The target was a flavin reductase family protein from Hyphomicrobiales.

Target sequence: MNAPVVIPPAAVPVGRDLFKTVSSHWPSGVAVVTTAAGDGTLHGLTMSAVIALSLEPMQFLISVDKTSNTLPVLKEKRRFCINFLSSEQRDICMLFASKAADKFASVGHRLSDTGLPMIDGAVSCINCDVNSIIASGDHEIMIGDVRDMEHFGGEPLIHFKRSFHKARPA

Starting binder: MSEVQKQMQALLDEFLDKPAATEDDDKVRGYAKDLAAQLRQVAANFGNTPEAQRMLKLYLNMLEGFMIMWFNGI

Folding the sequences together gives this model.
């Protein structure tokens, strides 16, 4: 008679460390999402949760942590710019992941027609108007209709296994 | 105590007072301590010029960003 296989109860958490391991094995690019307050103060945050959602109409999706200081600004402005970072922009990635108060003093940028920062050296910039906002768990999803976009080229910054990588041809 | 040293200590306190964690988390904490020690030495060598203080603050902000990305994700 074979011993039964013991399976942990479904109520026992699988653990946040396993979630981080599993989710970090889905490689992604890295973006800085930028916006501006009504007084013109510039805001931005680093994220990897960016998806090219739809072609017709053209839409991108971003997912923003509910605790981010940028979220209220995004909800008031209802516009954002997605800046895909190059492999040379790890420092910018880390800066915009921080809690620093004045991130734009040390970062070359220009303003879009609607006053949003477009980061110099980015691979691409996509300016969006917020179409809809969906709360789920500890994040809010923002679907943006593409207003304009530009591709500048260069090699992307890759996030994989909680670390930075460069892309290589297969 | 300079503002840079206070920021550095606050950063280490936020991430160093955690209970037992994974081996990789302990390695990352070790790297943060080593970098903080190196930044303290750079601060001693550069003196108190405004440019040196601005650069040290920038590096501390980047270290904070890395620690947030590691422990909280992006």
């Amino acid at each position: 008679m074979n011993a039964p296989v013991v399976i942990p109860p479904a109520a026992v958490p699988v653990g946040r460390d396993l979630f981080k391991t599993v989710s970090s094995h889905w490689p992604s690019g890295v973006a800085v999402v930028t916006t501006a307050a009504g007084d013109g103060t510039l805001h931005g945050l680093t994220m990897s949760a960016v998806i090219a959602l739809s072609l017709e109409p053209m839409q991108f999706l971003i997912s923003v942590d509910k605790t981010s200081n940028t979220l209220p600004v995004l909800k008031e402005k209802r516009r954002f710019c997605i800046n895909f970072l190059s492999s040379e922009q790890r420092d910018i990635c880390m800066l915009f992941a921080s809690k620093a108060a004045d991130k734009f003093a040390s970062v070359g940028h220009r303003l879009s027609d609607t006053g949003l920062p477009m980061i110099d050296g980015a691979v691409s910039c996509i300016n969006c108007d917020v179409n809809s906002i969906i709360a789920s768990g500890d994040h809010e999803i923002m679907i943006g209709d593409v207003r304009d976009m530009e591709h500048f080229g260069g090699e992307p910054l890759i996030h994989f296994k909680r670390s930075f990588h460069k892309a290589r041809p297969a | 105590m300079s503002e840079v040293q206070k920021q550095m200590q606050a950063l280490l306190d936020e991430f160093l007072d955690k209970p037992a964690a994974t081996e990789d988390d302990d390695k990352v904490r070790g790297y943060a301590k080593d970098l903080a020690a190196q930044l303290r030495q750079v601060a001693a060598n550069f003196g108190n010029t405004p440019e040196a203080q601005r650069m040290l603050k920038l590096y501390l902000n980047m270290l904070e960003g890395f620690m947030i990305m590691w422990f909280n994700g992006i």

All structures and effects on binding were computed rather than measured.

## Mutant 1: positions 14 and 66

When E to T at position 14 and F to M at position 66 were introduced, the predicted verdict was impaired binding. In the binder's first helix, T14 forfeited a salt bridge to target K99, while in the third, M66 kept the contact with target M94. Both polar links to target R162 also disappeared. The starting design remained the parent.

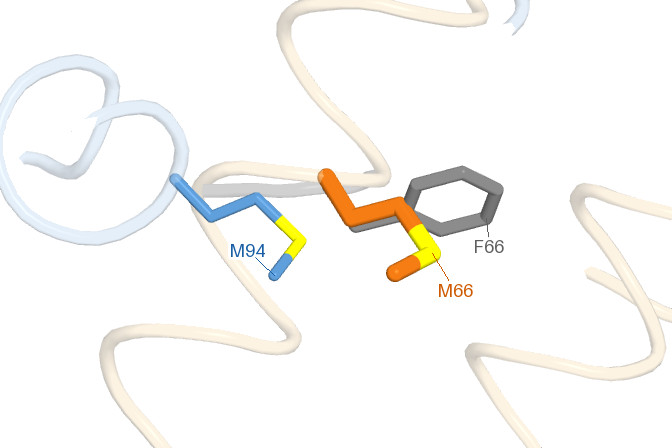
F to M at position 66 beside target M94, with the old side chain gray, the new one orange and target residues blue. Dashes in these pictures mark polar contacts in a single prediction; the discussion ignores those that don't recur across predictions.

## Mutant 2: positions 14 and 61

With E to W at position 14 and N to F at position 61 installed, the binder was predicted to be far inferior. No reliable complex emerged. The aromatic rings may have been too bulky beside target K99 and A100.

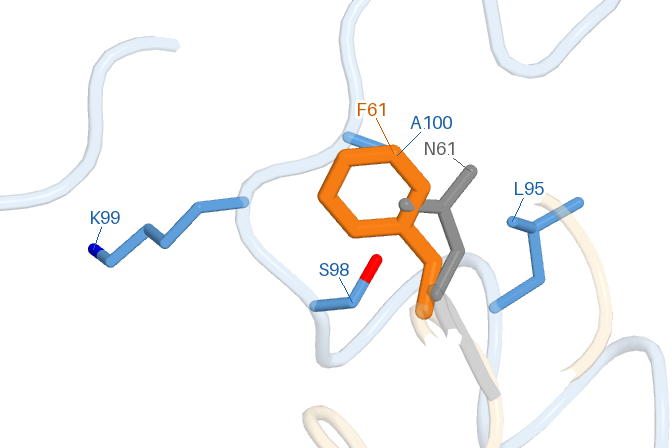
N to F at position 61, near target K99 and A100.

## Mutant 3: positions 66 and 74

F to N at position 66 with I to M at position 74 was expected to weaken binding greatly. The binder could not be placed with confidence. Polar N66 probably suited target M94 poorly, and M74 replaced a branched terminal residue that had nestled against target T46, M47, S48 and H159.

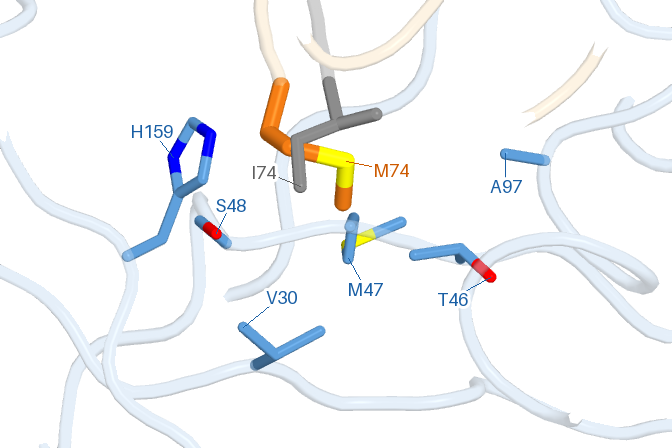
I to M at position 74, among target T46, M47, S48 and H159.

## Mutant 4: positions 64 and 70

For E to D at position 64 with W to F at position 70, the computed verdict was severe impairment. The binding mode became uncertain. Both substitutions shrank side chains, perhaps putting the target's K99 backbone beyond hydrogen-bonding reach and covering less of its R162.

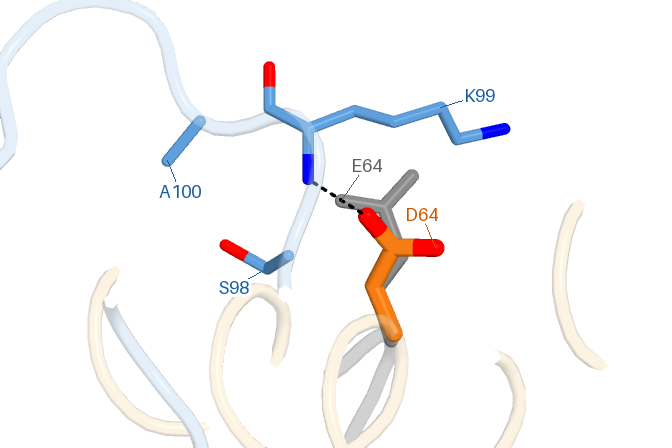
E to D at position 64, near target S98 and K99.

## Mutant 5: positions 61 and 64

With N to V at position 61 and E to Y at position 64 installed, the binder was predicted to be far superior, and it became the parent. V61 offered target A100 a nonpolar neighbor, whereas Y64 only grazed target S98 and K99, giving up a hydrogen bond.

Binder E14 lost its salt bridge and I74 its backbone hydrogen bond, but the first helix gained contacts: Q9 hydrogen-bonded to target D91, L12 met target M94, and D13 paired with target R90. Valine's greater hydrophobicity plausibly helped, though neither substitution was tested alone.

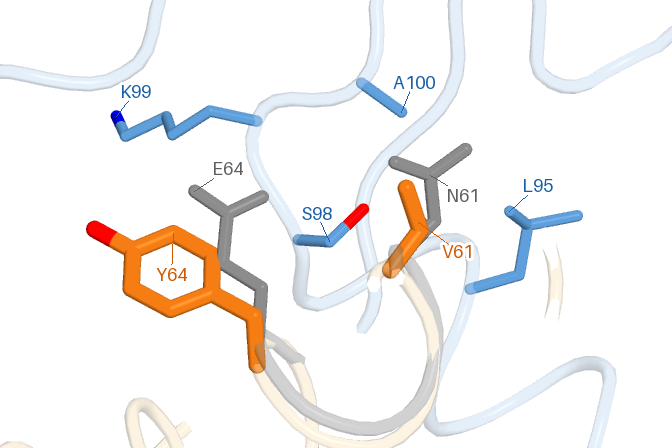
N to V at position 61 and E to Y at position 64, near target S98, K99 and A100.

## Mutant 6: positions 23 and 62

E to D at position 23 with M to R at position 62 was expected to weaken binding. Binder D23, in a loop, gained a salt bridge to target R162, and R62 gained one to target D91. However, position 62 left target L95, and binder Q9 and L12 lost their partners. Exposed ion pairs apparently did not repay these losses.

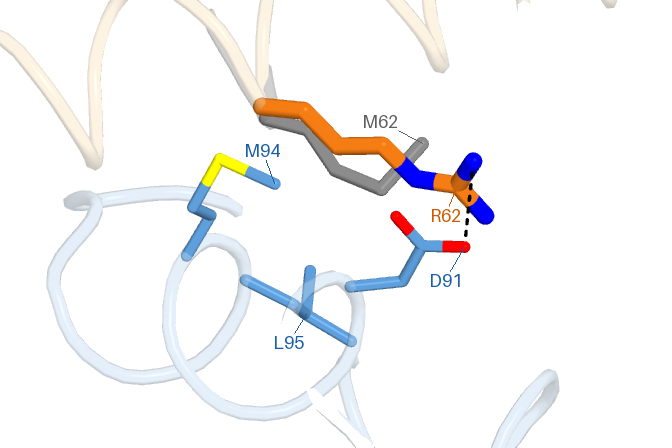
M to R at position 62, beside target D91, M94 and L95.

## Mutant 7: positions 16 and 25

When L to Q at position 16 and D to L at position 25 were introduced, the modelled verdict was severe impairment. No credible pose was found. The pair put an amide against target M94 and F164 and removed the second helix's salt bridge to target R162, so either could have been responsible.

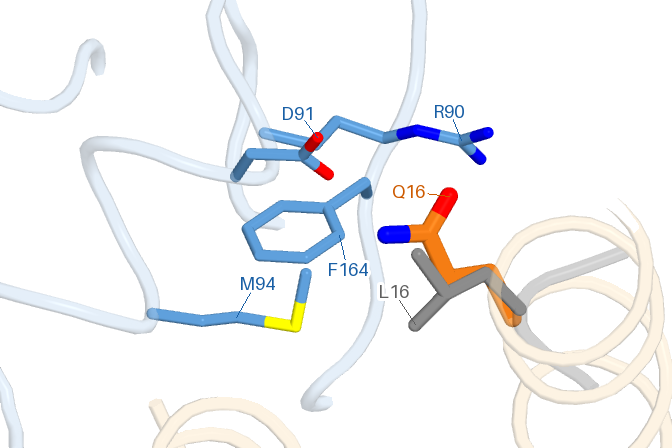
L to Q at position 16, overlaid on the parent's pose near target R90, M94 and F164.

## Mutant 8: positions 19 and 64

With P to A at position 19 and Y to E at position 64 installed, the binder was predicted to be superior, and it became the parent. Restored E64 again hydrogen-bonded to the target's K99 backbone. A19 brushed target S163, where proline had made no lasting contact, and may have relaxed the first helix. Binder Q9 released target D91, and L16 left target R90.

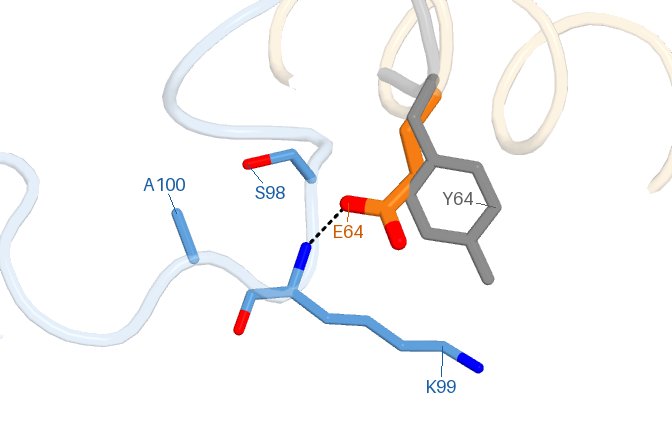
Y to E at position 64, near target S98, K99 and A100.

## Mutant 9: positions 68 and 70

I to D at position 68 with W to D at position 70 was expected to weaken binding greatly. The binder shifted, abandoning the contacts of I68 with target K99 and W70 with target R162. New salt bridges formed elsewhere, but small acids seemed poor replacements for hydrophobic groups lying along those basic side chains.

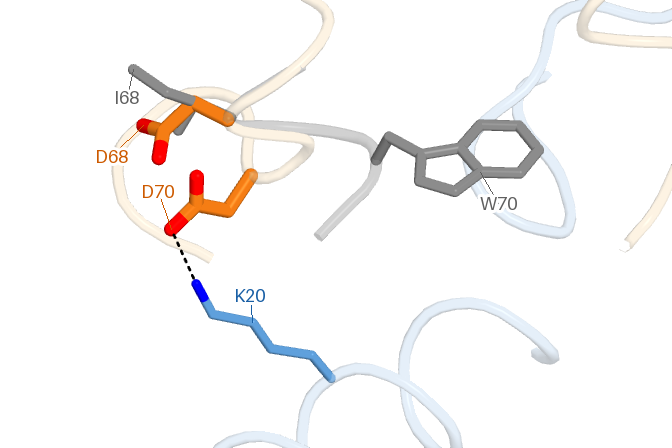
W to D at position 70 and I to D at position 68 near target K20, with the parent overlaid on the new pose.

## Mutant 10: positions 12 and 16

For L to V at position 12 with L to F at position 16, the predicted verdict was severe impairment. The shorter V12 no longer reached target M94. F16 kept target M94 and F164 and added R90, but binder D25 now lay near a like charge, target D17. Leucine's length and shape probably fitted this patch better.

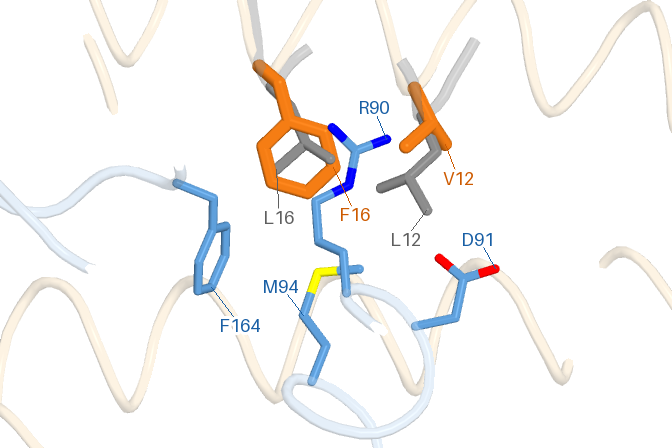
L to F at position 16 and L to V at position 12, near target R90, M94 and F164.

## Mutant 11: positions 20 and 58

With A to Y at position 20 and L to I at position 58 installed, the binder was predicted to be inferior. Y20 rested against target S163 and F164, while binder L16 and F66 both lost F164, suggesting competition for that ring. I58 gave up a marginal contact with target S106, and binder E64 lost its hydrogen bond.

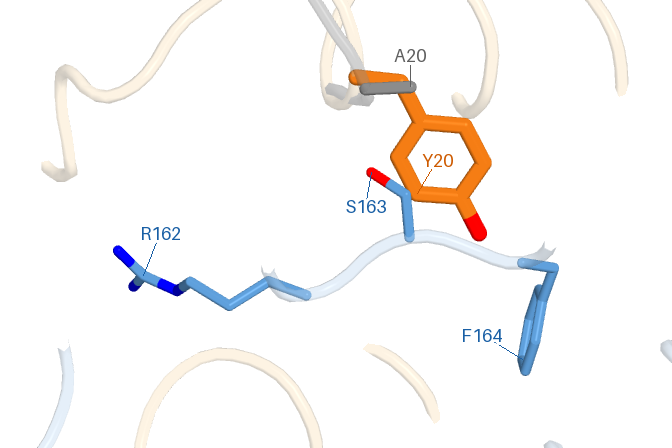
A to Y at position 20, beside target S163 and F164.

## Mutant 12: positions 25 and 66

D to S at position 25 with F to L at position 66 was expected to weaken binding. Neutral S25 could not keep the salt bridge to target R162. L66 still met target M94 and F164, but binder L16 lost both, hinting at a loosened hydrophobic cluster.

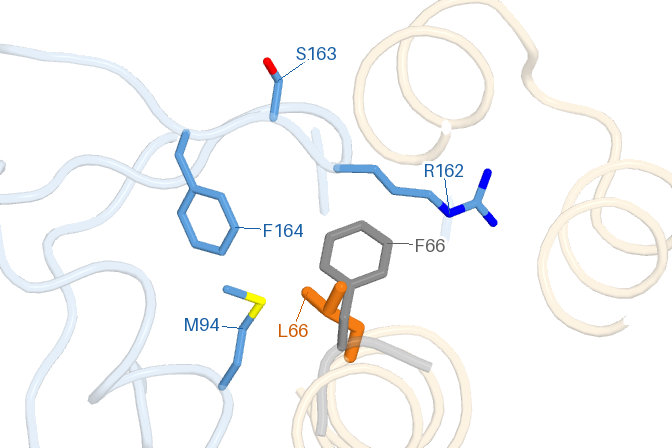
F to L at position 66, beside target M94 and F164.

## Mutant 13: positions 23 and 74

When E to T at position 23 and I to L at position 74 were introduced, the computed verdict was essentially no change, and the parent was retained. Position 23 stayed peripheral. L74 preserved isoleucine's contacts with target V30, T46, M47, S48 and H159, suggesting that either isomer fitted.

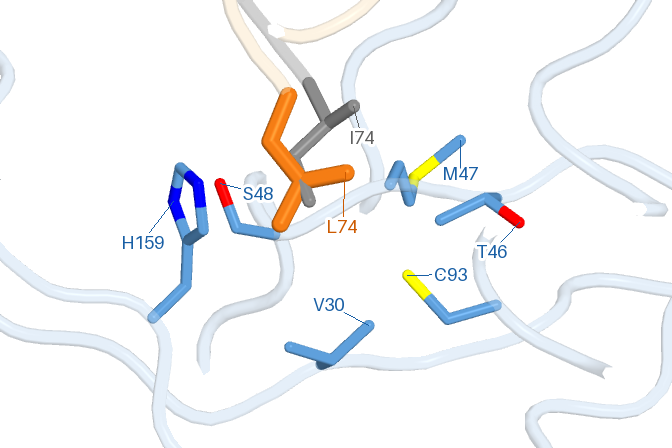
I to L at position 74, among target V30, T46, M47, S48 and H159.

## Mutant 14: positions 16 and 70

With L to W at position 16 and W to D at position 70 installed, the binder was predicted to be far inferior. D70 formed a salt bridge with target R162 but lacked tryptophan's backbone hydrogen bond. W16 added target R90, while binder F66 lost target F164 and binder F71 lost its hydrogen bond to target K20. Crowding at 16, the missing ring at 70, or both could have been the cause.

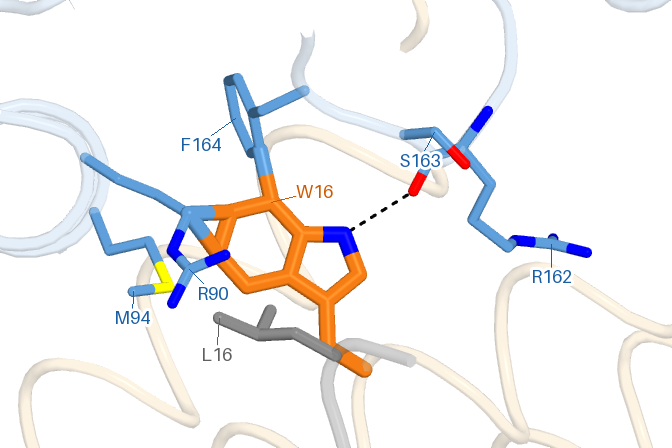
L to W at position 16, near target R90, M94 and F164.

## Mutant 15: positions 69 and 74

M to Y at position 69 with I to H at position 74 was expected to weaken binding. Y69 left target A97 and F164 for T46, H159 and a hydrogen bond to S48, all former partners of binder I74. H74 only skimmed the surface, so tyrosine seemed to have traded one site for part of another.

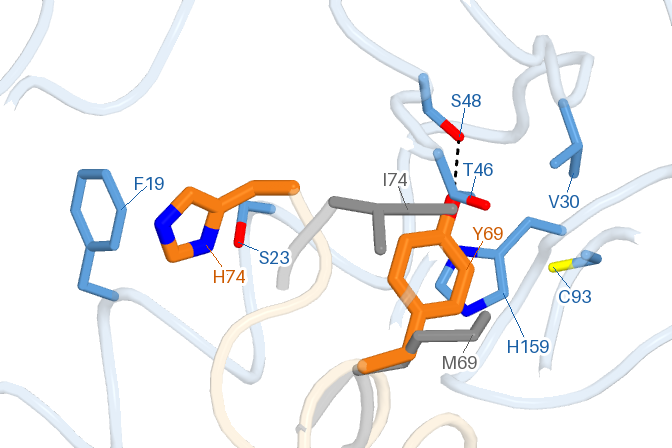
M to Y at position 69 and I to H at position 74, near target T46, S48, C93 and H159.

## Mutant 16: positions 13 and 64

For D to V at position 13 with E to I at position 64, the modelled verdict was severe impairment. No dependable complex was obtained. Neither nonpolar side chain could reproduce the acids' links to target R90 and the target's K99 backbone.

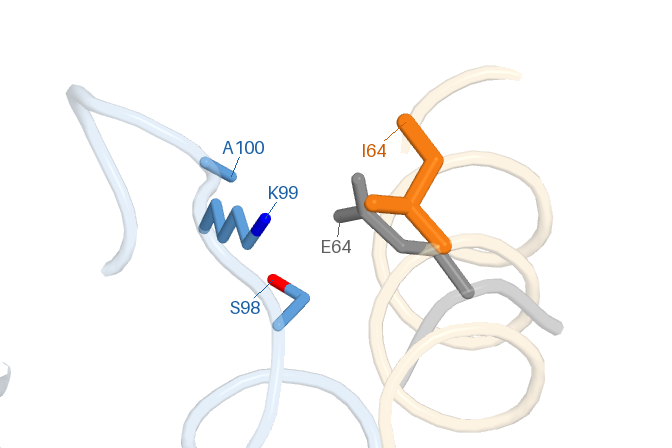
E to I at position 64, overlaid on the parent's pose near target S98 and K99.

## Mutant 17: positions 25 and 64

With D to W at position 25 and E to H at position 64 installed, the binder was predicted to be inferior. W25 lost the salt bridge to target R162, and H64 merely brushed target K99. New hydrogen bonds to target S163 and H25 apparently did not compensate.

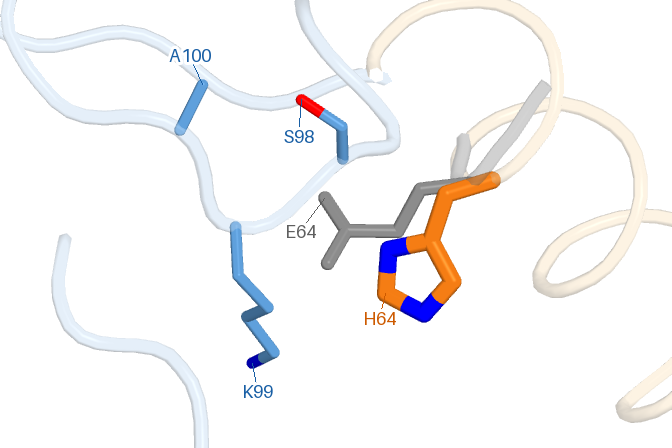
E to H at position 64, near target S98 and K99.

## What the target wanted

Mutant 8 was the best design, with a confidently modelled interface and far better predicted binding than the start. It carried N to V at position 61 and P to A at position 19.

Final binder: MSEVQKQMQALLDEFLDKAAATEDDDKVRGYAKDLAAQLRQVAANFGNTPEAQRMLKLYLVMLEGFMIMWFNGI

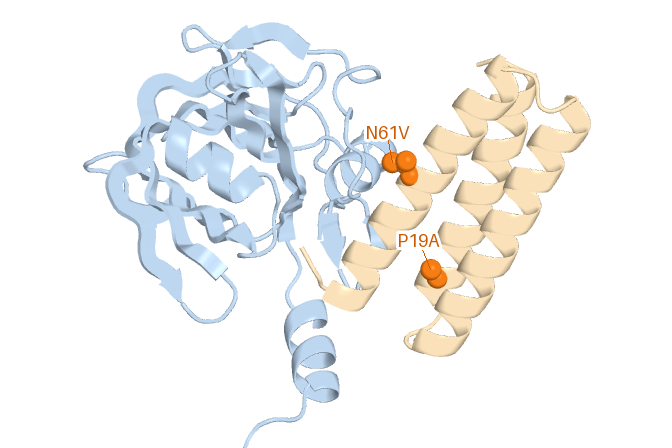
The final complex, with the target pale blue, the binder pale orange and the substituted side chains as orange spheres.

The predictions favored a hydrophobic cluster of binder L12, L16, M62 and F66 around target M94, with M69 against target C93, A97 and F164. They also favored small, nonpolar V61 beside target A100, I68 along target K99, W70 against target R162, and isoleucine or leucine at 74 near target V30 and M47. Around these, binder D13, D25 and E64 engaged target R90, R162 and the K99 backbone, although an improved mutant had also tolerated tyrosine at 64.

Because substitutions came in pairs, individual effects remained inferences. The predictions generally disfavored larger rings at binder positions 16, 20, 61 and 69, removal of the acid at 25, and polar replacements for hydrophobic residues, even when these created a salt bridge.